Nanobody design against a Cicadellinae armadillo repeat protein

The site on this armadillo repeat-containing protein from Cicadellinae is a largely helical surface where aromatic and aliphatic side chains lie among polar and charged ones. A binder has to cover the greasy patches without leaving buried polar groups short of partners. All structures here are computed, and the effect of each change on binding is predicted rather than measured.

The target sequence, possibly one domain of the protein: MFTTNERLKSRTGKNNVGRYEFLKQLTEEFKSTASPDAKHQVMANLANFSYDPINYEHLRSLGVLDIFLEHLTEEDVTLTRFALGGLCNLALDPENKEYINSSGGISQISNCLSSSCIETVQYAVTSLMFLMTAKYKDEITSDANIARMLELSHHPDKRIQNLAVIFLDDYCHRDQVHRMRSNVTTIPLPGSQAPTPQ

The starting nanobody (VHH): QVQLVESGGGLVQAGGSLRLSCAASGSTSSIVQYGWYRQAPGKERELVAAINLLIETLYYADSVKGRFTISRDNAKNTVYLQMNSLKPEDTAVYYCAAIRMRTGKQYWGQGTQVTVSS

The predicted pose of the binder on its target:
């Protein structure tokens, strides 16, 4: 079960529930429901409101960014996909970007780069690019993340390949990518000798 | 600077179709998302459809799913909204908007009126 403006009007008897009050009730429903299907529908609805910047102040004040960040665990693949899709849109806004970055979001989104869900990986790569600022560049372009992006640049899904290549070519220092490419190619395959580190 | 110019609005009977166009000009290379919004008199603005150019995802409001289609012509820097099976409730001023990737800044067109008569 999920809440729409029409369902809110039916429950409350009011003709028009304001945007903030609608989002507040949607958020409360997410927190209170035990139904997995209802959680999925509400999370998807919350993520859809992230497409429109007019909602961002409301989403921040209602703690929706924290709800999205808390559900990047891959415990429920569908919730993670919706939550990261919402964060991906929110990351375009400078205030949301700073909140996500300063709340540990880079690490949590980076963990989603290993997801079995193709869409979650696409959102993760894209979100890291949207979150890029001078202050957070080093964390986002960590050796670990670049190594993962190098792996993703050979992914069977062509959209993931393209996103990973864009990340590496346009968002990373060329020397760092070159160094990491050398490290990946020197890691032994099964039955070969380990590389000699310097 | 980004400029957005909408066209294609007008008067149409219920059940009819219209195709809106949004021509983008200026420094458009950093635009990551286009959206169509609408606002009826006395109502809040609502997002009707959006297209993200990087991840290539589409969004539609529930009220227009299956009736409206957003699309883009890269060569012409033009975004379209094909509106089919129009209802009087679709009567509004329709606006094109664009979001610049790095700043999150939104740019808006002047709007085009769509009127659906019963």
């Amino acid at each position: 079960m999920f809440t729409t403006n029409e369902r809110l009007k039916s429950r409350t008897g009011k003709n028009n529930v304001g945007r903030y009050e609608f989002l507040k009730q949607l958020t409360e429903e997410f927190k209170s429901t035990a139904s997995p299907d209802a959680k999925h529908q509400v999370m998807a609805n919350l993520a859809n409101f992230s497409y429109d910047p007019i909602n961002y102040e409301h989403l921040r004040s209602l703690g929706v960014l924290d709800i999205f960040l808390e559900h990047l665990t891959e415990e429920d693949v569908t919730l993670t996909r919706f939550a990261l899709g919402g964060l991906c849109n929110l990351a375009l806004d400078p205030e949301n970007k700073e909140y996500i970055n300063s709340s540990g979001g880079i690490s949590q989104i980076s963990n989603c780069l290993s997801s079995s869900c193709i869409e979650t990986v696409q959102y993760a790569v894209t979100s890291l690019m949207f979150l890029m600022t001078a202050k957070y560049k080093d964390e986002i372009t960590s050796d670990a993340n670049i190594a993962r992006m190098l792996e993703l640049s050979h992914h069977p899904d062509k959209r993931i390949q393209n996103l990973a290549v864009i990340f590496l070519d346009d968002y990373c220092h060329r020397d760092q990518v070159h160094r990491m490419r050398s490290n990946v190619t020197t890691i032994p395959l099964p039955g070969s000798q380990a590389p000699t580190p310097q | 600077q980004v400029q957005l110019v909408e066209s294609g609005g007008g008067l149409v009977q219920a059940g009819g179709s219209l195709r809106l166009s949004c021509a983008a000009s200026g420094s458009t290379s950093s635009i990551v998302q286009y959206g169509w919004y609408r606002q009826a008199p006395g109502k809040e603005r609502e997002l009707v459809a959006a297209i993200n150019l990087l991840i290539e995802t589409l969004y539609y409001a529930d009220s227009v799913k299956g009736r409206f289609t957003i699309s883009r012509d890269n060569a012409k820097n033009t975004v379209y909204l094909q509106m089919n099976s129009l209802k009087p409730e679709d009567t509004a001023v329709y606006y094109c908007a664009a979001i610049r990737m790095r700043t999150g800044k939104q740019y808006w067109g002047q709007g085009t009126q769509v009127t659906v008569s019963s």

Numbering is sequential along each chain and follows no antibody scheme. Each step modifies the best design so far.

The first step, E56G in the binder's CDR2, leaves predicted affinity about the same. Glutamate only grazes target R159, as does glycine. The backbone of binder I55 gains a hydrogen bond to that arginine, with no evident net benefit, and the starting design stays.

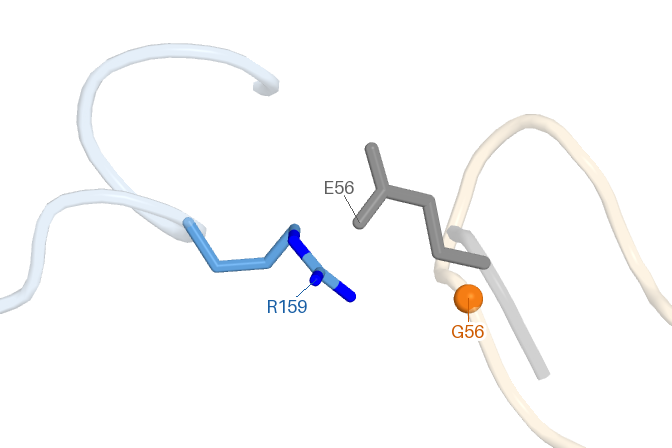
E56G beside target R159, with the old side chain in gray, the new one in orange and target residues in blue. Each close-up shows one of several predicted models, with close polar atoms joined by dashes; only those that persist from model to model count as bonds in the text.

R102P, in CDR3, gives a large predicted loss. The arginine lies against target Y171 and hydrogen bonds through its backbone to target K97. Proline keeps no lasting contact and the binder's pose shifts, perhaps because the ring restricts the loop's backbone.

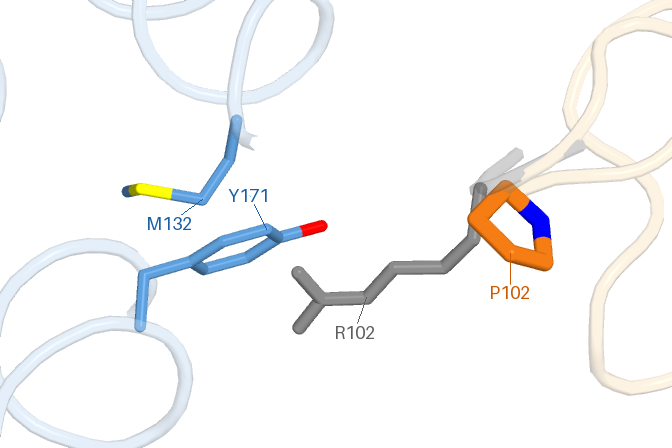
R102P with target M132 and Y171.

M101P, next door, is expected to reduce affinity sharply. Methionine spans target M129, F130 and Y171, of which proline keeps only F130, and binder V32 leaves target L92. A new backbone hydrogen bond to target K97 and contact between binder I55 and target L163 apparently cannot replace that nonpolar coverage.

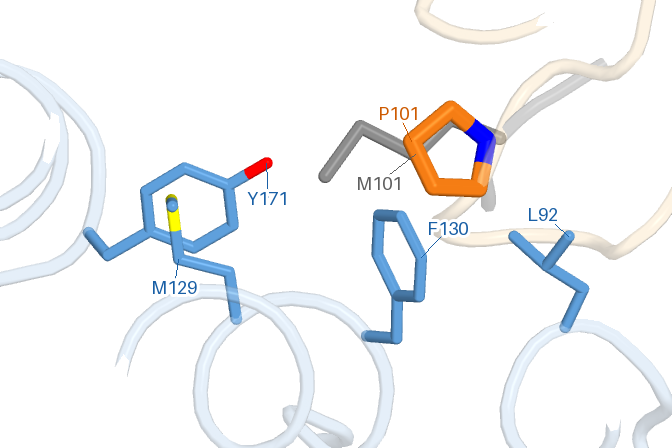
M101P among target L92, M129, F130 and Y171.

With L58F in CDR2, the modelled interface improves, and the change is carried forward. Both side chains merely skim target Y51, so the benefit is probably indirect: binder Q33 gains a hydrogen bond to the Y51 backbone, and binder Y37, in the framework, gains one to target D52.

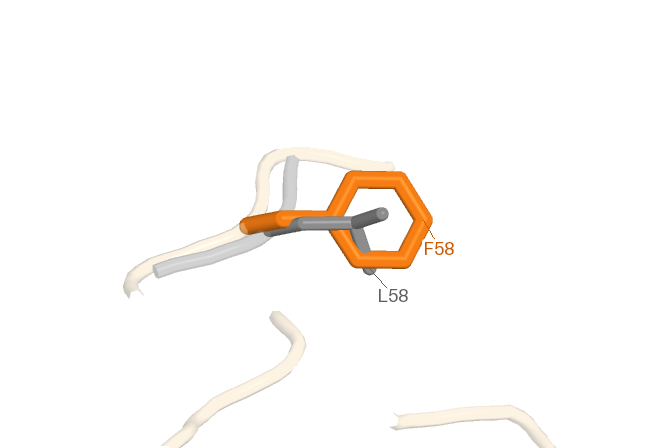
L58F, with no target residue near enough to be drawn.

Pairing L54R in CDR2 with G104R in CDR3 brings a large predicted loss. Leucine covers target T126, F130 and L163, whereas arginine retains only L163. Position 104 trades a backbone-to-backbone hydrogen bond with target L92 for contact with target P94, and binder M101 leaves target M129. Charge may suit these mostly nonpolar surroundings poorly, but the step does not separate the two changes.

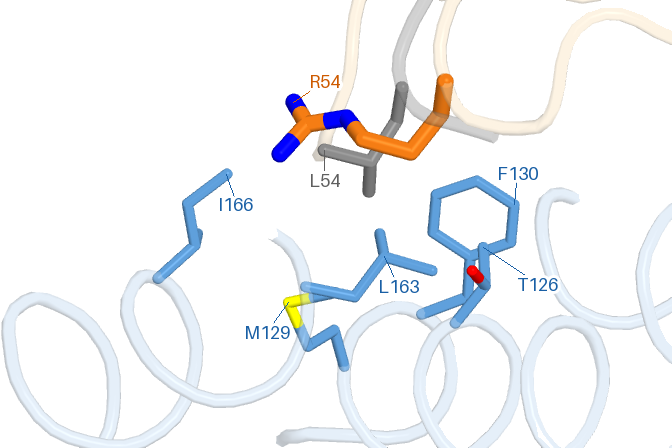
L54R facing target T126, M129, F130, L163 and I166.

Q33M, in CDR1, makes the modelled interface deteriorate markedly. Methionine rests on target Y51 but cannot donate glutamine's hydrogen bond to its backbone, a likely cause of the loss. Binder L54, I55 and I99 also lose their respective contacts with target T126, Q122 and P53.

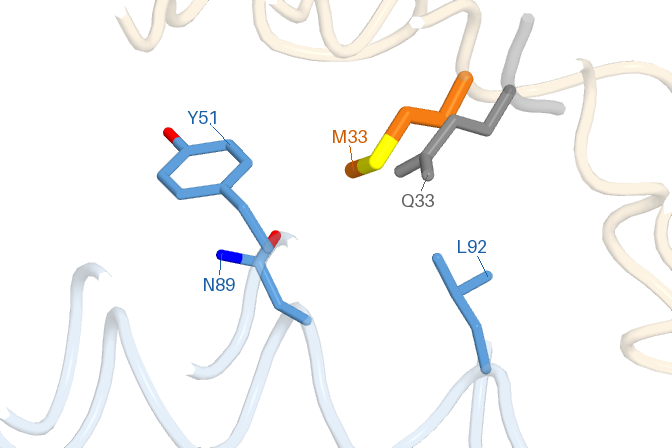
Q33M near target Y51, N89 and L92.

G104Q on its own is expected to reduce affinity greatly. Glutamine meets target D93 and P94, but the backbone bond to target L92 disappears, as it does with arginine. Binder L54 also parts from target L163, and binder M101 from target M129. Glycine's small size or flexibility may be what lets the two backbones meet.

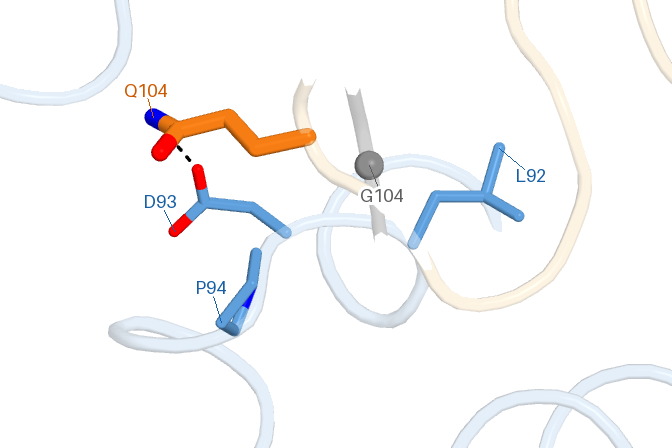
G104Q alongside target L92, D93 and P94.

A50Q and L54M, both in CDR2, together produce a large predicted loss. Alanine hardly reaches target Y51, while glutamine presses against it and bonds to its backbone. Methionine keeps leucine's contacts and adds target M129. However, binder Q33 and T57 lose their hydrogen bonds to Y51, and binder Y37 its bond to target D52. Glutamine may displace these established partners, though its effect is not isolated.

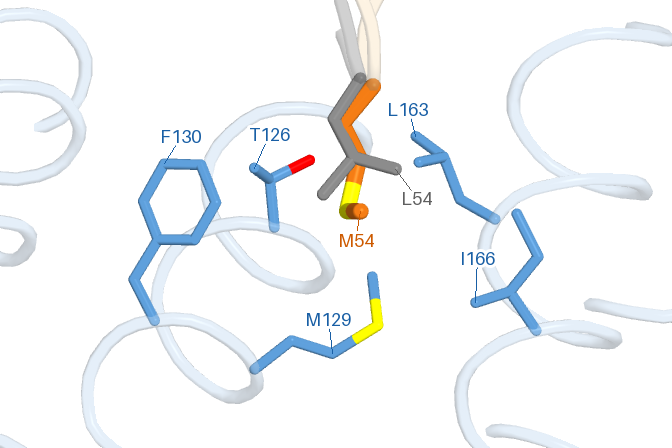
L54M with target T126, M129, F130, L163 and I166.

N52L, in CDR2, is expected to enhance affinity and joins the best design so far. Asparagine only brushes target F130, whereas leucine settles against it, plausibly because a nonpolar side chain better suits the aromatic ring. Nearby, binder I55 takes over target L163 from binder L54, and binder M101 loses target M129.

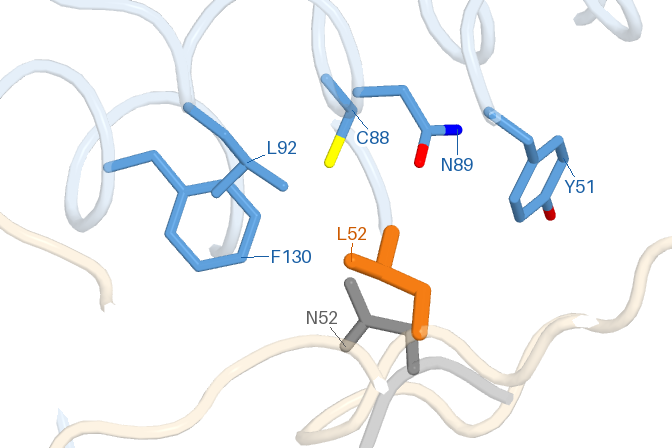
N52L among target Y51, C88, N89, L92 and F130.

With L52I and I55L in CDR2, the modelled interface deteriorates severely. Position 52 switches from target F130 to Y51. Position 55 keeps target Q122, Y123 and T126 but exchanges L163 for a backbone hydrogen bond to R159. Binder T57 loses target Y51 and Y123, and binder L54 loses T126. New polar links, a salt bridge from binder E56 to R159 and a backbone bond from binder R102 to target K97, do not compensate.

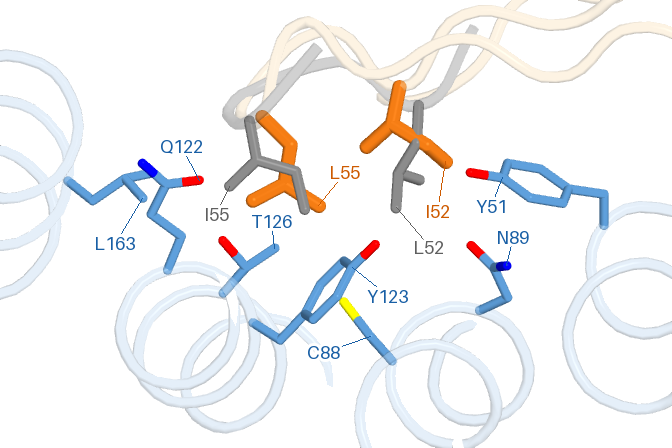
I55L and L52I with target residues including Y51, Q122, Y123, T126 and L163.

Combining L52I with R102L also yields a large predicted loss. Isoleucine again contacts target Y51 in place of F130, while position 102 stays loosely near target P94 and K97, now skimming M132 too. The shared loss of F130 contact casts suspicion on isoleucine's branching close to the backbone, although L52I is never tested alone.

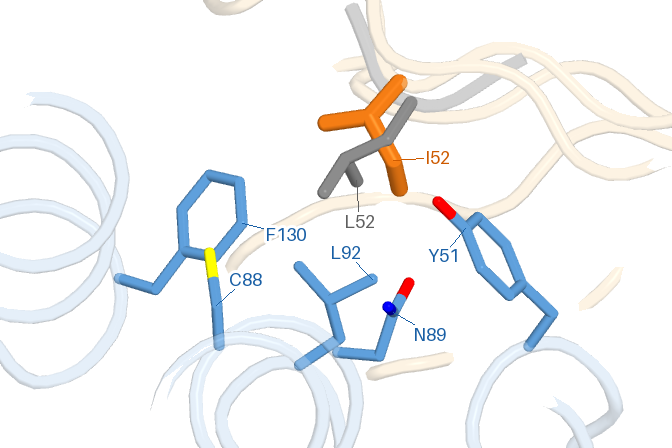
L52I near target Y51, C88, N89, L92 and F130.

Y34V in CDR1 with R102Y in CDR3 gives a predicted gain, and both are kept. Neither residue at 34 has a persistent target contact, and the new tyrosine only grazes target K97, M132 and Y171, so direct contacts do not explain the result. Elsewhere, binder A50 closes on target Y51 and the backbone of binder F58 bonds to it. Binder L54 moves from target T126 and F130 to L163, and binder I55 also leaves T126. Neither change can be credited alone.

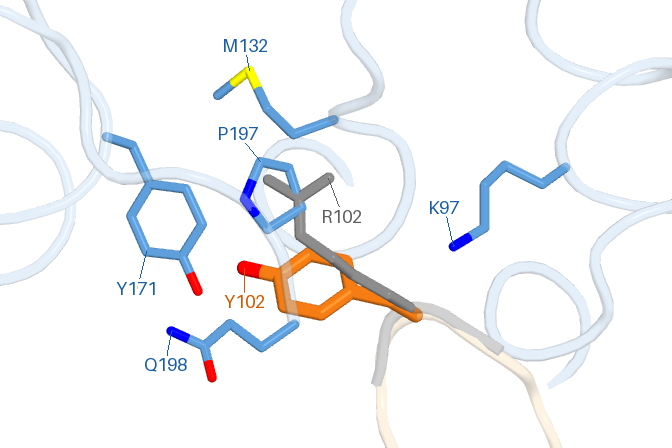
R102Y with target K97, M132, Y171, P197 and Q198.

V32A, in CDR1, is predicted to be roughly neutral, so valine stays. Alanine still reaches target L92 and F130, suggesting that a small nonpolar group suffices. Binder L54 regains target T126, while binder M101 loses target Y171.

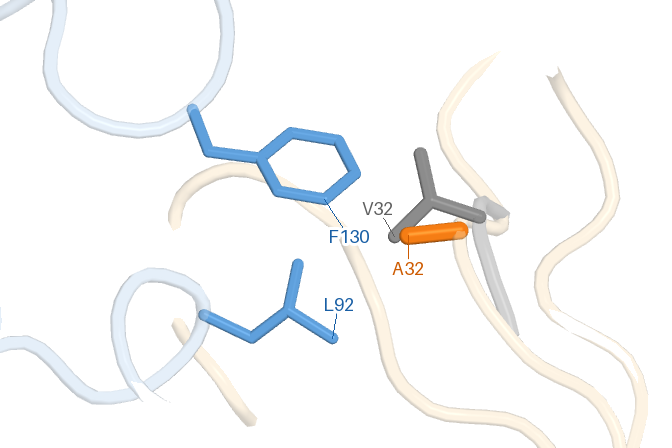
V32A beside target L92 and F130.

L54Y and Y59D, both in CDR2, are expected to reduce affinity substantially. Tyrosine at 54 adds target T126, F130 and a hydrogen bond to Y171 to leucine's contacts, and the binder I55 backbone bonds to target R159. Aspartate at 59 still meets target N48 and Y51, but binder Y37 lets go of target D52 and binder F58 loses its bond to Y51. Replacing a ring with a negative charge near D52 could be responsible, as could the added bulk at 54.

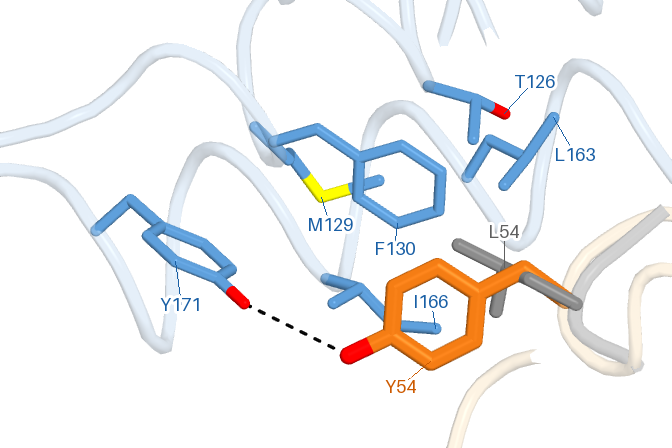
L54Y facing target T126, M129, F130, L163, I166 and Y171.

After S30G in CDR1 and Y59Q in CDR2, the modelled interface deteriorates greatly. Position 30 has no stable target contact either way. Glutamine keeps tyrosine's neighbours, target N48 and Y51, and adds a hydrogen bond to N48. Binder L54 shifts from target L163 to F130, and binder I55 bonds to target R159. Yet binder Y37 and F58 again lose their hydrogen bonds, hinting that the ring at 59 supports this region.

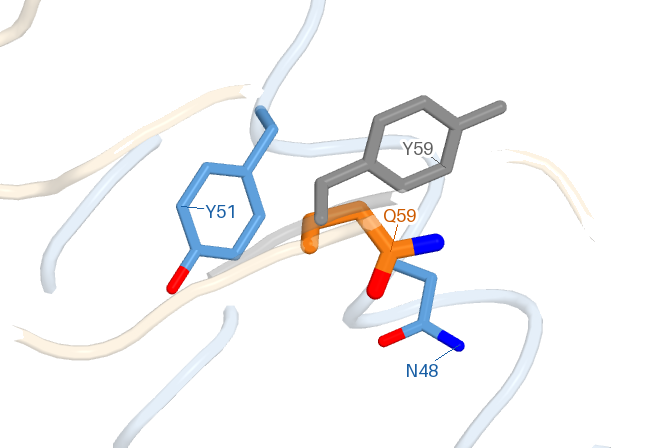
Y59Q with target N48 and Y51.

T57W, in CDR2, results in a predicted loss. Threonine hydrogen bonds to target Y51 and touches Y123. Tryptophan keeps Y123, reaches target E119 and bonds to target Q122, but the Y51 bonds from binder positions 57 and 58 both vanish. A small hydroxyl side chain seems to fit better here.

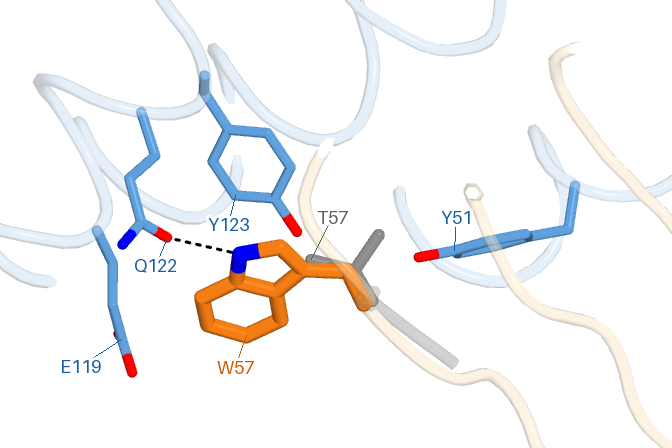
T57W among target Y51, E119, Q122 and Y123.

F58I, in CDR2, leaves expected affinity essentially unchanged, and phenylalanine is retained. The backbone hydrogen bond to target Y51 gives way to a glancing contact, so neither that bond nor the ring appears essential in this background.

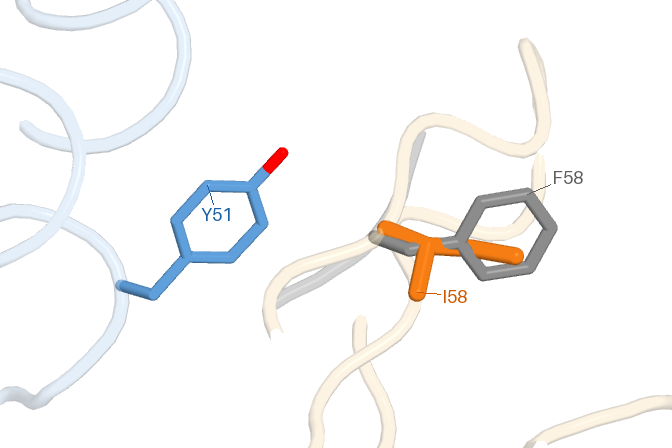
F58I beside target Y51.

The best design overall carries Y34V, N52L, L58F and R102Y, with a confidently modelled interface and a large predicted gain over the start. Its sequence is: QVQLVESGGGLVQAGGSLRLSCAASGSTSSIVQVGWYRQAPGKERELVAAILLLIETFYYADSVKGRFTISRDNAKNTVYLQMNSLKPEDTAVYYCAAIRMYTGKQYWGQGTQVTVSS

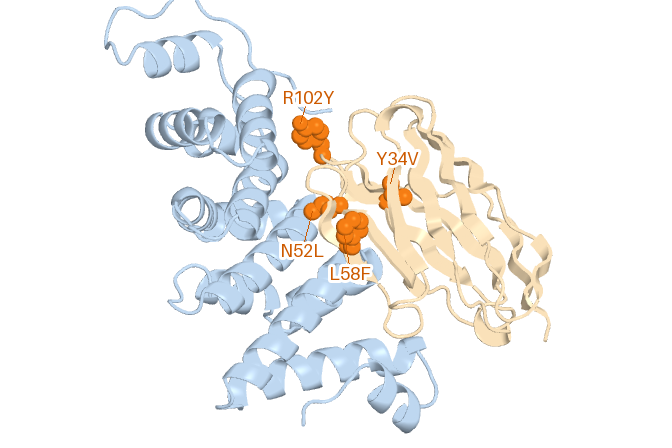
The final complex, with the target in pale blue, the binder in pale orange and side chains that differ from the start as orange spheres.

The predictions favor a binder that combines hydrogen bonds around target Y51 and D52 with nonpolar coverage of target L92, M129, F130 and L163. On the polar side, that means the binder's amide at Q33 and hydroxyls at Y37 and T57, probably supported by a small residue at 50 and an aromatic ring at 59. On the nonpolar side, they favor leucine at binder position 52 against F130, a long flexible methionine at 101 and valine or alanine at 32. Binder L54 and I55 are worth keeping, though their replacements appear only in paired changes. Phenylalanine or isoleucine serves at 58, glycine is preferred at 104, and V34 and Y102 are supported as a pair.

The predictions disfavor proline at 101 or 102, tryptophan at 57 and, less certainly, isoleucine at 52 or charge at 54 and 59. New contacts, even hydrogen bonds or a salt bridge, repeatedly accompany a predicted loss when they come at the expense of the bonds from binder Q33, Y37 or T57 to target Y51 and D52.